Nanobody mutants against the PAS domain-containing protein from Parvibaculaceae

The target is a PAS domain-containing protein from Parvibaculaceae, and the sequence used may be only one domain of it.

Target sequence: MLQKKQETLGYSSGPVDAPSHASNQALLEYWENGRSAGAPLMRADFDPLHLPKLLPGIFLTEPAGEDFRFRLVGSHVEDRMQRKLTGKTLSEVFGPELGRETAQIYRGVAGGCTPLTLRGHYVGDNLEHIDFEVLHLAIQFEDGQRGVIGGQFAFD

The binder is a nanobody, and both chains are numbered sequentially from their first residue.

Starting binder sequence: QVQLQESGGGLVQPGGSLRLSCAASGRTISDDAVSWFRQAPGKEREFVAVARWEGAPSFYADSVQGRFTVSRDDAKNTVYLQMNSLKPEDTAVYYCAILQFPLGFEPLAYWGQGTQVTVSA

Structure prediction before any mutation:
């Protein structure tokens, strides 16, 4: 009797107090060291040459009205997503409902200086158990608008 | 409703060729990676190839490297699997899929219904 593989994925995620993935800890430390008290890191002060090993997992968004647009996306982020992200809004990537919900979370992050760390796991359709972490940090552009810079990393 | 429909399967002799199509409706797939999988009777489903968006490299399972080629026609919202130098061990049902794993968000999976490929001497 041939058993068809399950096509749906098990999934969970939730906020945690601080990152535990070493790459996100390094990103958070870089961000803290580069910002002024009471303000997020300036986009102009983000230097990829200081974070070469982290860059494949980095993503950067800018505001696009009430939405956000991916401006810089590391290759591992697009590979894991299996979708071109660069130049797309959250609504274009996730659809109108999930995109709006994600944009609301991003506005909360961008409006302050409090990092948001999400951690979770899912089971891929190849039966891979993937534990992951996504760090979200406010970043400020020269025009005073704020976006989100983040790190998306899987645990081995 | 997003739907993927495979076509182009059939019976072929060893050494022959087939081209499979994966036509999408309900979603523009030009920014999506579209994967091909196959499942032979009594075996686990296995990855075959992935056709990624323009400018991104495609990838192939070792067992098909050099024999199979993926391509896309975004104007037709369709991805192709060109299968050359077919062998009996290529006999399987072939599926196309869009599988997206946005870390921190719910995964997205769309599967076609499959098309049979039979390679027999």
């Amino acid at each position: 009797m041939l058993q068809k593989k399950q096509e749906t994925l098990g999934y969970s995620s939730g906020p945690v107090d601080a990152p535990s993935h070493a790459s996100n800890q390094a990103l958070l430390e870089y961000w803290e060291n580069g910002r002024s008290a009471g303000a997020p890191l300036m986009r102009a002060d983000f230097d990829p040459l200081h974070l070469p090993k982290l860059l494949p997992g980095i993503f950067l968004t800018e505001p696009a009205g009430e939405d956000f647009r991916f401006r810089l996306v590391g290759s591992h982020v697009e590979d894991r997503m299996q979708r071109k992200l660069t130049g797309k809004t959250l609504s274009e990537v996730f659809g109108p409902e999930l995109g709006r919900e994600t944009a609301q979370i991003y506005r909360g992050v961008a409006g302050g200086c409090t990092p948001l760390t999400l951690r979770g796991h899912y089971v891929g359709d190849n039966l891979e158990h993937i534990d992951f972490e996504v760090l979200h940090l406010a970043i400020q552009f020269e025009d005073g608008q704020r976006g989100v810079i983040g790190g998306q990393f899987a645990f081995d | 409703q997003v739907q993927l429909q495979e076509s182009g399967g059939g019976l072929v002799q060893p050494g022959g060729s087939l081209r499979l199509s994966c036509a999408a409706s309900g979603r523009t797939i030009s920014d999506d990676a579209v994967s091909w999988f196959r499942q032979a009777p009594g075996k686990e489903r296995e990855f075959v190839a992935v056709a990624r968006w323009e400018g991104a490299p495609s990838f192939y399972a070792d067992s098909v490297q050099g024999r199979f080629t993926v391509s896309r026609d975004d104007a037709k919202n369709t991805v192709y699997l060109q299968m050359n130098s077919l062998k009996p061990e290529d006999t399987a049902v072939y599926y196309c899929a869009i599988l997206q794993f946005p870390l921190g968000f719910e995964p997205l999976a769309y599967w076609g219904q499959g098309t049979q490929v039979t390679v027999s001497a």

Every structure and every verdict on binding below was computed, the verdicts resting on how a model rated the interface, and nothing was measured in a laboratory.

The first mutant carried two mutations in the binder's CDR3 loop: L to T at position 103 and F to W at position 105. In the template, binder L103 lay against R80, Y122, F132 and Q152 of the target. Binder F105 made a backbone hydrogen bond to target Y11 and rested its ring on F94, L98 and T102. The double mutant was predicted to lose affinity, by a large margin, and the template stayed as it was. The model could not place either new side chain with confidence. Threonine is smaller and more polar than leucine, so lost greasy contact may have contributed, but the pair does not show which mutation did the harm.

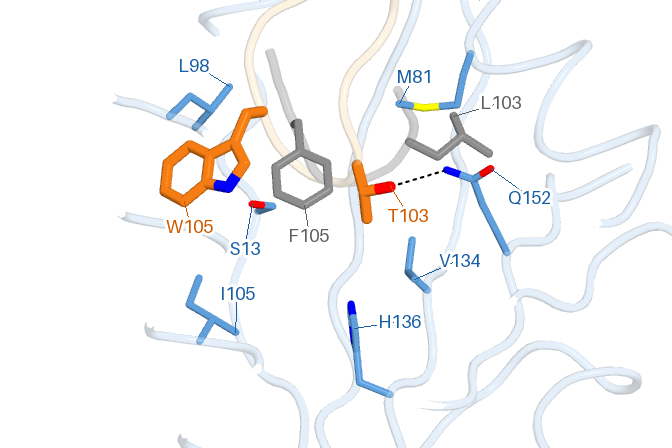
Close-up of L103T and F105W, with the old side chains in gray, the new ones in orange and target residues including M81, L98, V134 and Q152 in blue. Dashes in these pictures mark polar contacts in a single prediction; only those that persist from model to model count as bonds in the text.

The next mutant changed position 103 alone, L to K. The leucine being replaced was the same one, in contact with target R80, Y122, F132 and Q152. With lysine adopted, the binder was predicted to hold the target far more loosely, and the mutation was not carried forward. No reliable position emerged for the lysine. A likely reason is that a charged side chain was a poor substitute for a greasy one beside Y122 and F132, with the positive charge of R80 also nearby.

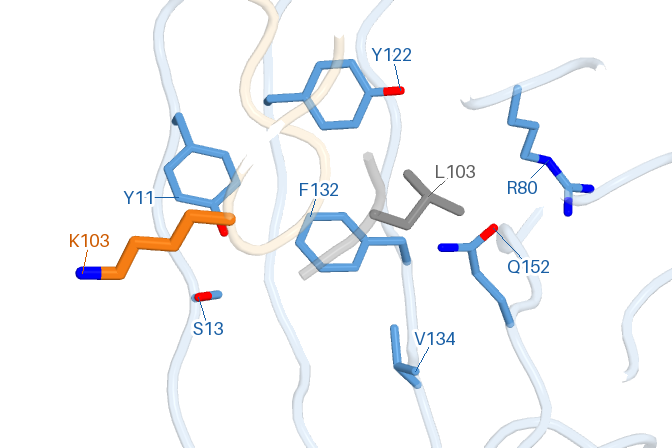
Close-up of L103K, laid onto the earlier design's pose, with target residues including Y11, R80, Y122, F132 and Q152.

Position 103 was then changed from L to S, again on the starting template, where the leucine touched R80, Y122, F132 and Q152. The expected consequence for binding was impairment, plain in size, and the template was kept. The model was unsure where the serine sat. Serine is small and polar, so it probably could not replace the greasy surface that leucine offered to this part of the target.

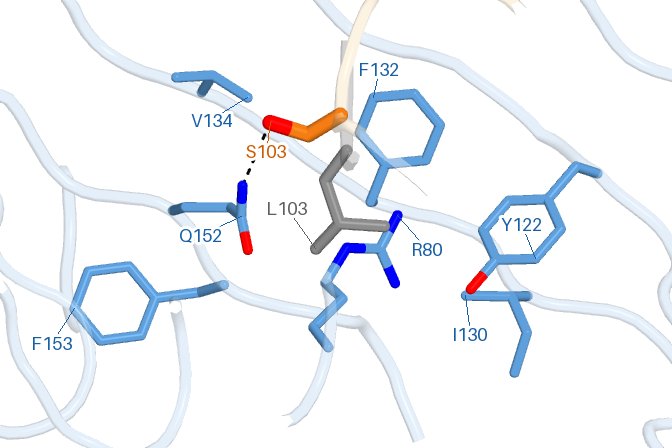
Close-up of L103S, with target residues including R80, Y122, F132, V134 and Q152.

Two mutations came together in the following mutant: W to R at position 53, in CDR2, and Q to D at position 100, in CDR3. Binder W53 had been lying across E78, Q82, R83 and K84 of the target. Binder Q100 touched M81, Q82 and R83, and its side chain hydrogen-bonded to the backbone of Q82. Together the mutations likely made a much looser binder than the template, which was retained. Neither new side chain was placed with confidence. The arginine would have brought positive charge towards target R83 and K84, which may have been unfavorable, though E78 is also close by and the separate effect of Q100D is unknown.

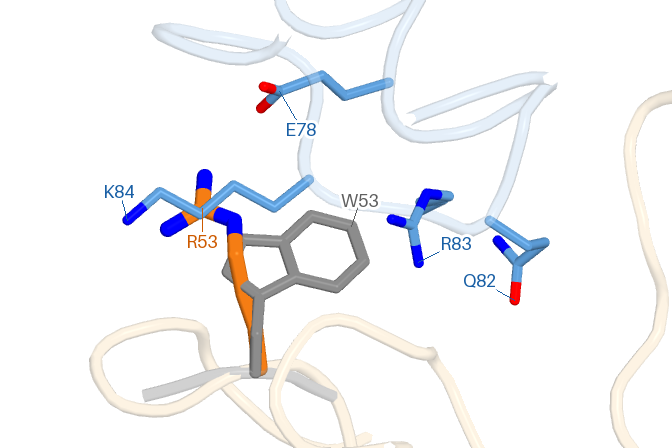
Close-up of W53R, laid onto the earlier design's pose, with target residues E78, Q82, R83 and K84.

Position 100 was next changed by itself, Q to F. The glutamine's contacts were those just described: M81, Q82 and R83, with a hydrogen bond to the Q82 backbone. The model expected this mutant to bind the target more strongly than the template, a plain gain, so F100 was carried forward. The new ring contacted M81, R83, V93 and F94. Neighboring binder F101 also gained a backbone-to-backbone hydrogen bond with M81 and contact with Q82. The likely benefit was that an aromatic side chain suited the greasy residues M81, V93 and F94 better than a polar one, even at the cost of the glutamine's hydrogen bond.

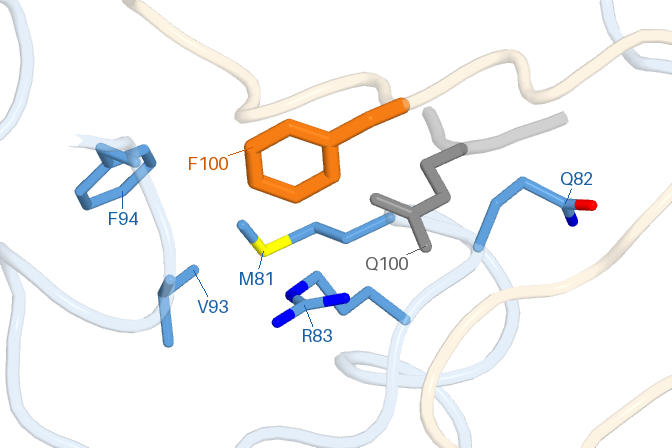
Close-up of Q100F, with target residues M81, Q82, R83, V93 and F94.

On the template with F100, the next mutation was A to R at position 56, in CDR2. The alanine had no steady contact with the target. The arginine variant was predicted to gain affinity, again plainly, and it became the new template. Binder R56 touched target S75 and formed salt bridges with E78 and D79. The gain probably came from setting a positive charge against two acidic residues where the binder had previously offered nothing.

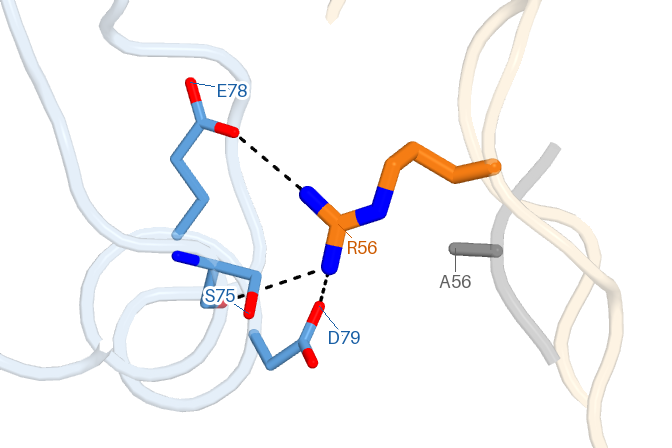
Close-up of A56R, with target residues S75, E78 and D79.

Attention moved to CDR1, with D to Q at position 32. The aspartate had formed a salt bridge with target R83. Once glutamine was adopted, the binder was expected to bind the target more loosely, a plain loss, and D32 was kept. Binder Q32 still reached R83, touching it and forming a hydrogen bond, and framework residue F47 picked up contact with target N126. These contacts evidently did not make up the difference. The likeliest reason is that a neutral side chain cannot offer the charge pairing with R83 that an acid can.

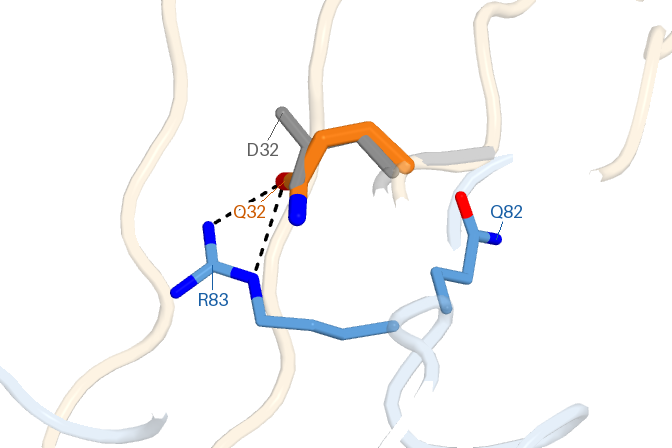
Close-up of D32Q, with target residues Q82 and R83.

The next mutant returned to CDR3, with G to N at position 104. The glycine had met the target through a backbone hydrogen bond to Y11. For this change the predicted consequence was enhancement, plain in size, and N104 joined the template. The backbone bond to Y11 remained, and binder L103 gained a backbone hydrogen bond to the same tyrosine. That extra bond may account for some of the improvement, although the contacts of N104 itself looked little different.

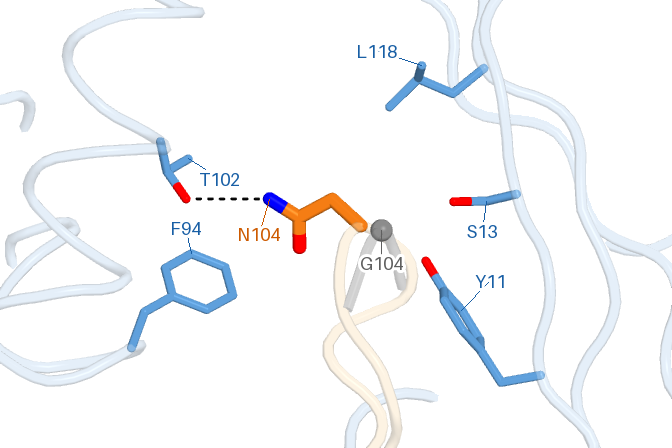
Close-up of G104N, with target residues Y11, S13, F94, T102 and L118.

Two positions then changed at once: A to V at position 33, in CDR1, and R to W at position 56, in CDR2. Binder A33 shared a backbone-to-backbone hydrogen bond with target Q82 and also touched that residue. Binder R56 touched S75, hydrogen-bonded to its backbone, and held salt bridges with E78 and D79. The pair likely made the binder far looser than the template, and neither mutation was kept. The model had no settled placement for valine or tryptophan. Tryptophan carries no charge to pair with E78 and D79, which may explain part of the loss, but the share due to A33V cannot be separated.

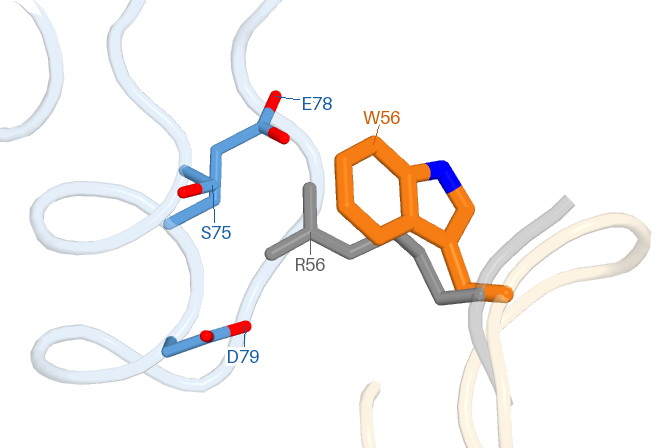
Close-up of R56W, laid onto the earlier design's pose, with target residues S75, E78 and D79.

Position 100 came up again, this time F to S. The phenylalanine had been in contact with M81, R83, V93 and F94 of the target. The serine variant was predicted to bind much less strongly than the template, and F100 stayed. Binder S100 hydrogen-bonded to the backbone of M81, but the ring's contacts were gone. Elsewhere, R56 lost its hydrogen bond to the S75 backbone and F101 lost its backbone bond with M81. The small polar side chain probably could not cover the greasy patch that the ring had covered.

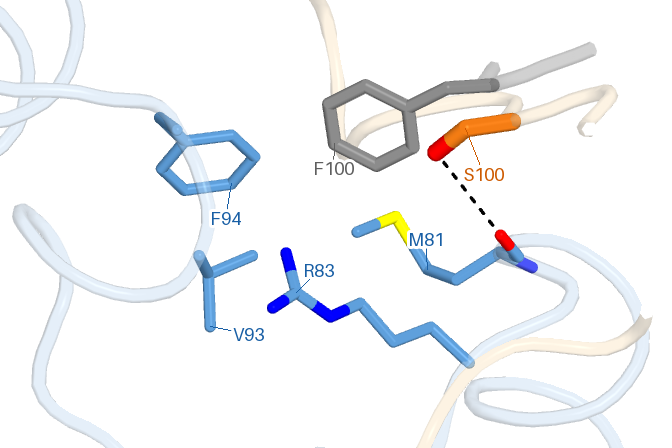
Close-up of F100S, with target residues M81, R83, V93 and F94.

Next came N to D at position 104. The asparagine sat where the binder's backbone hydrogen-bonded to target Y11. The aspartate variant was predicted to keep its affinity, with no clear difference from the template, and N104 was retained. The backbone bond survived, and D104 added contact with L118 and a hydrogen bond to H136, while binder F105 lost its contact with F94. The new contacts and the lost one may have roughly offset each other.

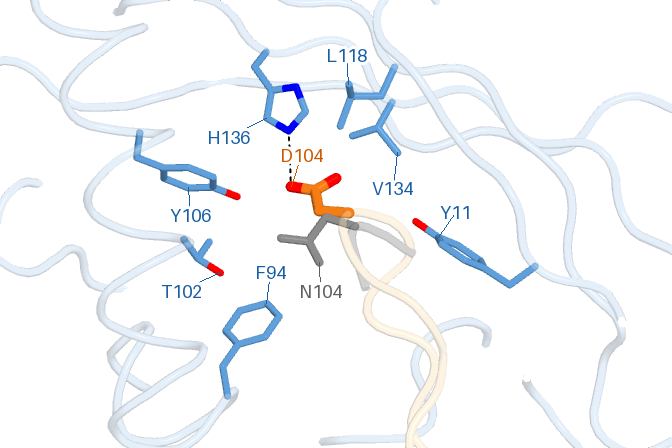
Close-up of N104D, with target residues including Y11, F94, T102, L118 and H136.

The following mutation was L to Y at position 99, near the start of CDR3. The leucine rested against target D125. With tyrosine in place, the binder was predicted to hold the target far more loosely, and the template did not change. Binder Y99 still touched D125, and L103 even gained contact with M81, while R56 lost its hydrogen bond to the S75 backbone. These modest shifts do not explain so large a drop.

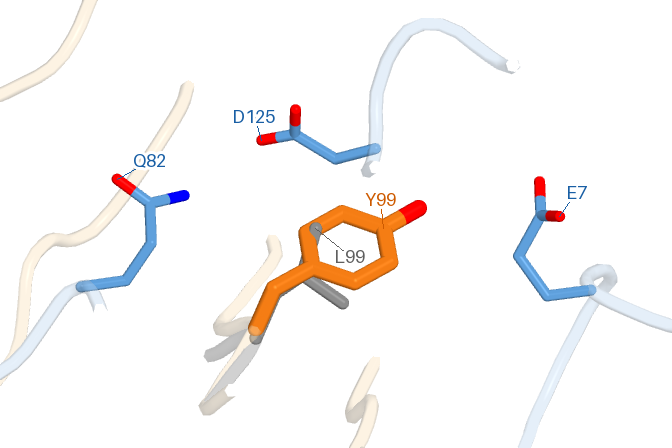
Close-up of L99Y, with target residues E7, Q82 and D125.

Another pair followed: R to G at position 27, in CDR1, and R to F at position 52, in CDR2. Binder R27 had stood close to target R83, placing like charges near each other. Binder R52 had formed a salt bridge with target D79. The predicted consequence for binding was no net effect, and the template was left alone. G27 made no steady contact, while F52 touched D79 and Q82. Relief of the charge repulsion may have balanced the lost salt bridge, but the pair cannot settle this.

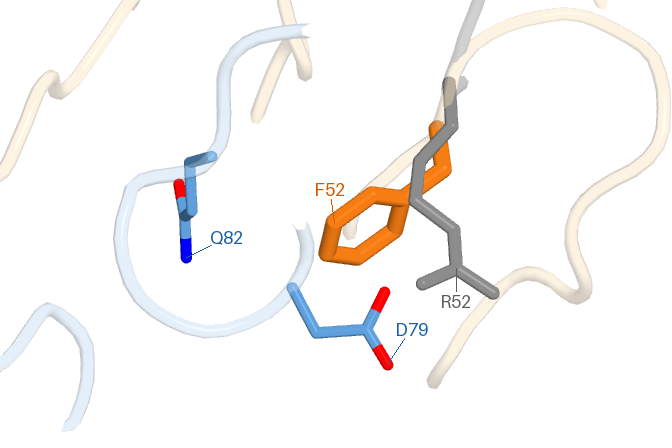
Close-up of R52F, with target residues D79 and Q82.

The next mutant again altered neighbors in CDR3: F to N at position 105 and E to G at position 106. Binder F105 had a backbone hydrogen bond to target Y11 and contact with F94 and L98. Binder E106 lay against Y11. The two changes together likely made a much looser binder than the template, and both were dropped. Neither replacement was confidently placed. Losing the aromatic ring beside F94 and L98 may have mattered, though the contribution of E106G remains unknown.

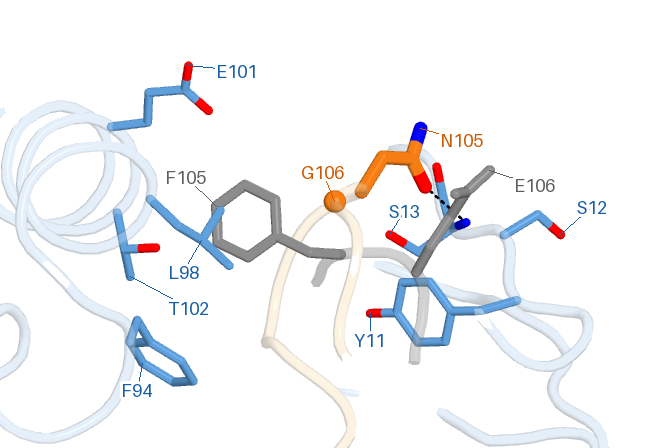
Close-up of F105N and E106G, with target residues including Y11, F94, L98, E101 and T102.

Two CDR3 mutations then arrived together: L to F at position 99 and E to P at position 106. Before the change, binder L99 touched target D125 and binder E106 touched Y11. It seemed from the model that this mutant would bind the target more strongly than the template, a plain gain, and both mutations were carried forward. F99 kept the contact with D125 and P106 kept the contact with Y11, while R56 lost its hydrogen bond to the S75 backbone. The listed contacts do not explain the gain, nor do they show which mutation brought it.

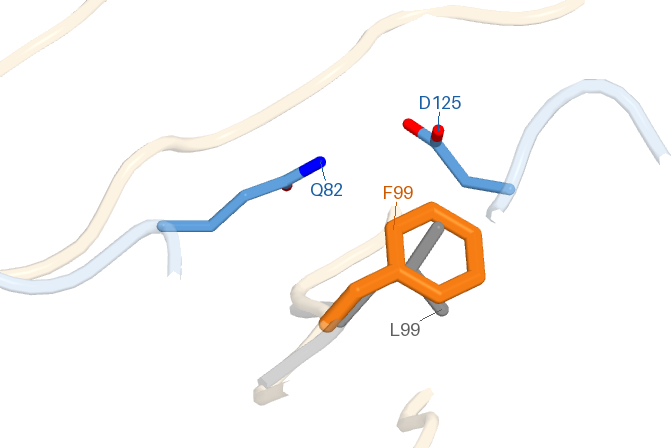
Close-up of L99F, with target residues Q82 and D125.

On this updated template, position 52 was changed from R to A. The arginine had held its salt bridge with target D79. The alanine variant was predicted to lose affinity, heavily, and R52 was kept. Binder A52 had no steady contact with the target, and N104 lost a hydrogen bond to T102. Removing the positive charge that faced D79 is the probable main cause.

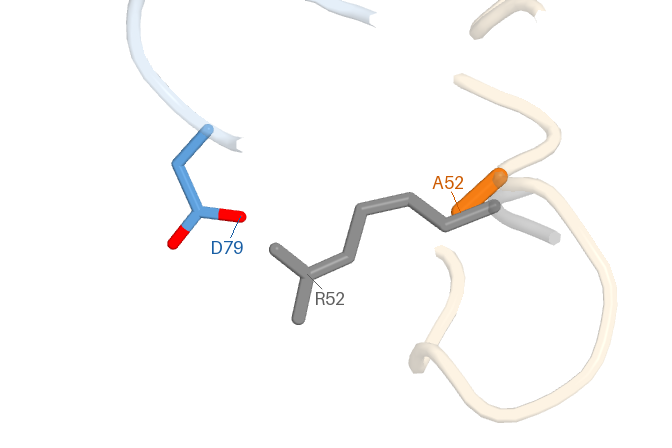
Close-up of R52A, with target residue D79.

The last mutant changed the same position from R to K, which keeps the positive charge. The arginine's partner was again target D79. Once lysine was adopted, the binder was expected to bind the target much more loosely, and the template stood. Binder K52 still formed the salt bridge with D79, and D31 gained contact with K88. The contacts therefore do not explain the loss. Whatever arginine contributed here, positive charge alone did not seem to replace it.

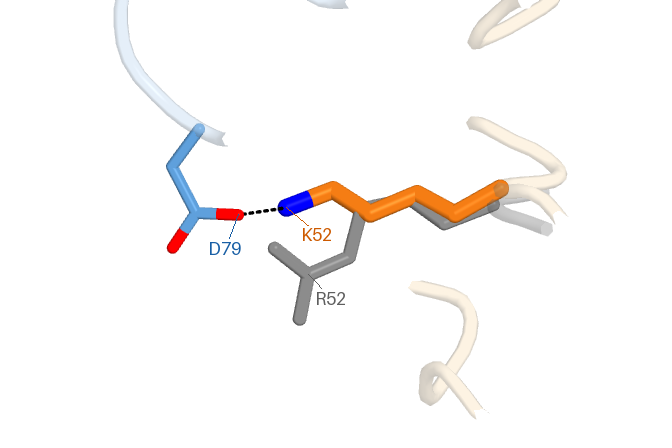
Close-up of R52K, with target residue D79.

The best design overall was thus the template reached with L99F and E106P, which also carried A56R, Q100F and G104N. It was predicted to bind far more tightly than the starting nanobody.

Final binder sequence: QVQLQESGGGLVQPGGSLRLSCAASGRTISDDAVSWFRQAPGKEREFVAVARWEGRPSFYADSVQGRFTVSRDDAKNTVYLQMNSLKPEDTAVYYCAIFFFPLNFPPLAYWGQGTQVTVSA

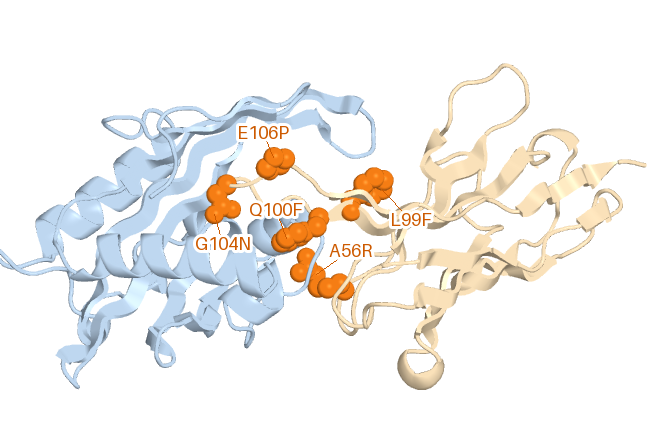
The whole final complex, with the target in pale blue, the binder in pale orange and the side chains that differ from the start as orange spheres.

For the next binder against this target, the predictions favor a greasy CDR3 flanked by well-placed charges. Position 103 should stay leucine: it sits among R80, Y122, F132, V134 and Q152 of the target, and lysine and serine were each predicted to weaken binding, as was threonine in a pair. Position 100 favors phenylalanine against M81, V93 and F94. Glutamine was predicted to be weaker there, serine much weaker than phenylalanine, and aspartate was tried only beside another mutation. Position 105 probably wants to keep its phenylalanine near F94 and L98, though both replacements were tested in pairs.

Charge matters on the CDR1 and CDR2 side. Position 56 favors arginine facing E78 and D79, and position 32 favors an acid facing R83. Position 52 favors arginine opposite D79. Lysine and alanine both looked much worse, while phenylalanine held level only alongside R27G, so a salt bridge is not the whole story there. W53, which covers E78, Q82, R83 and K84, and A33, which pairs with Q82 through its backbone, are sensible to keep, but each was altered only in a losing pair.

At position 104, asparagine was predicted to be better than glycine, and aspartate about as good as asparagine. At position 99, tyrosine is best avoided. Phenylalanine there and proline at 106 did well as a pair, and testing them separately would show which one matters. The main things to avoid are small or polar side chains where CDR3 meets the target's greasy surface, and the loss of charges that already have an opposite partner.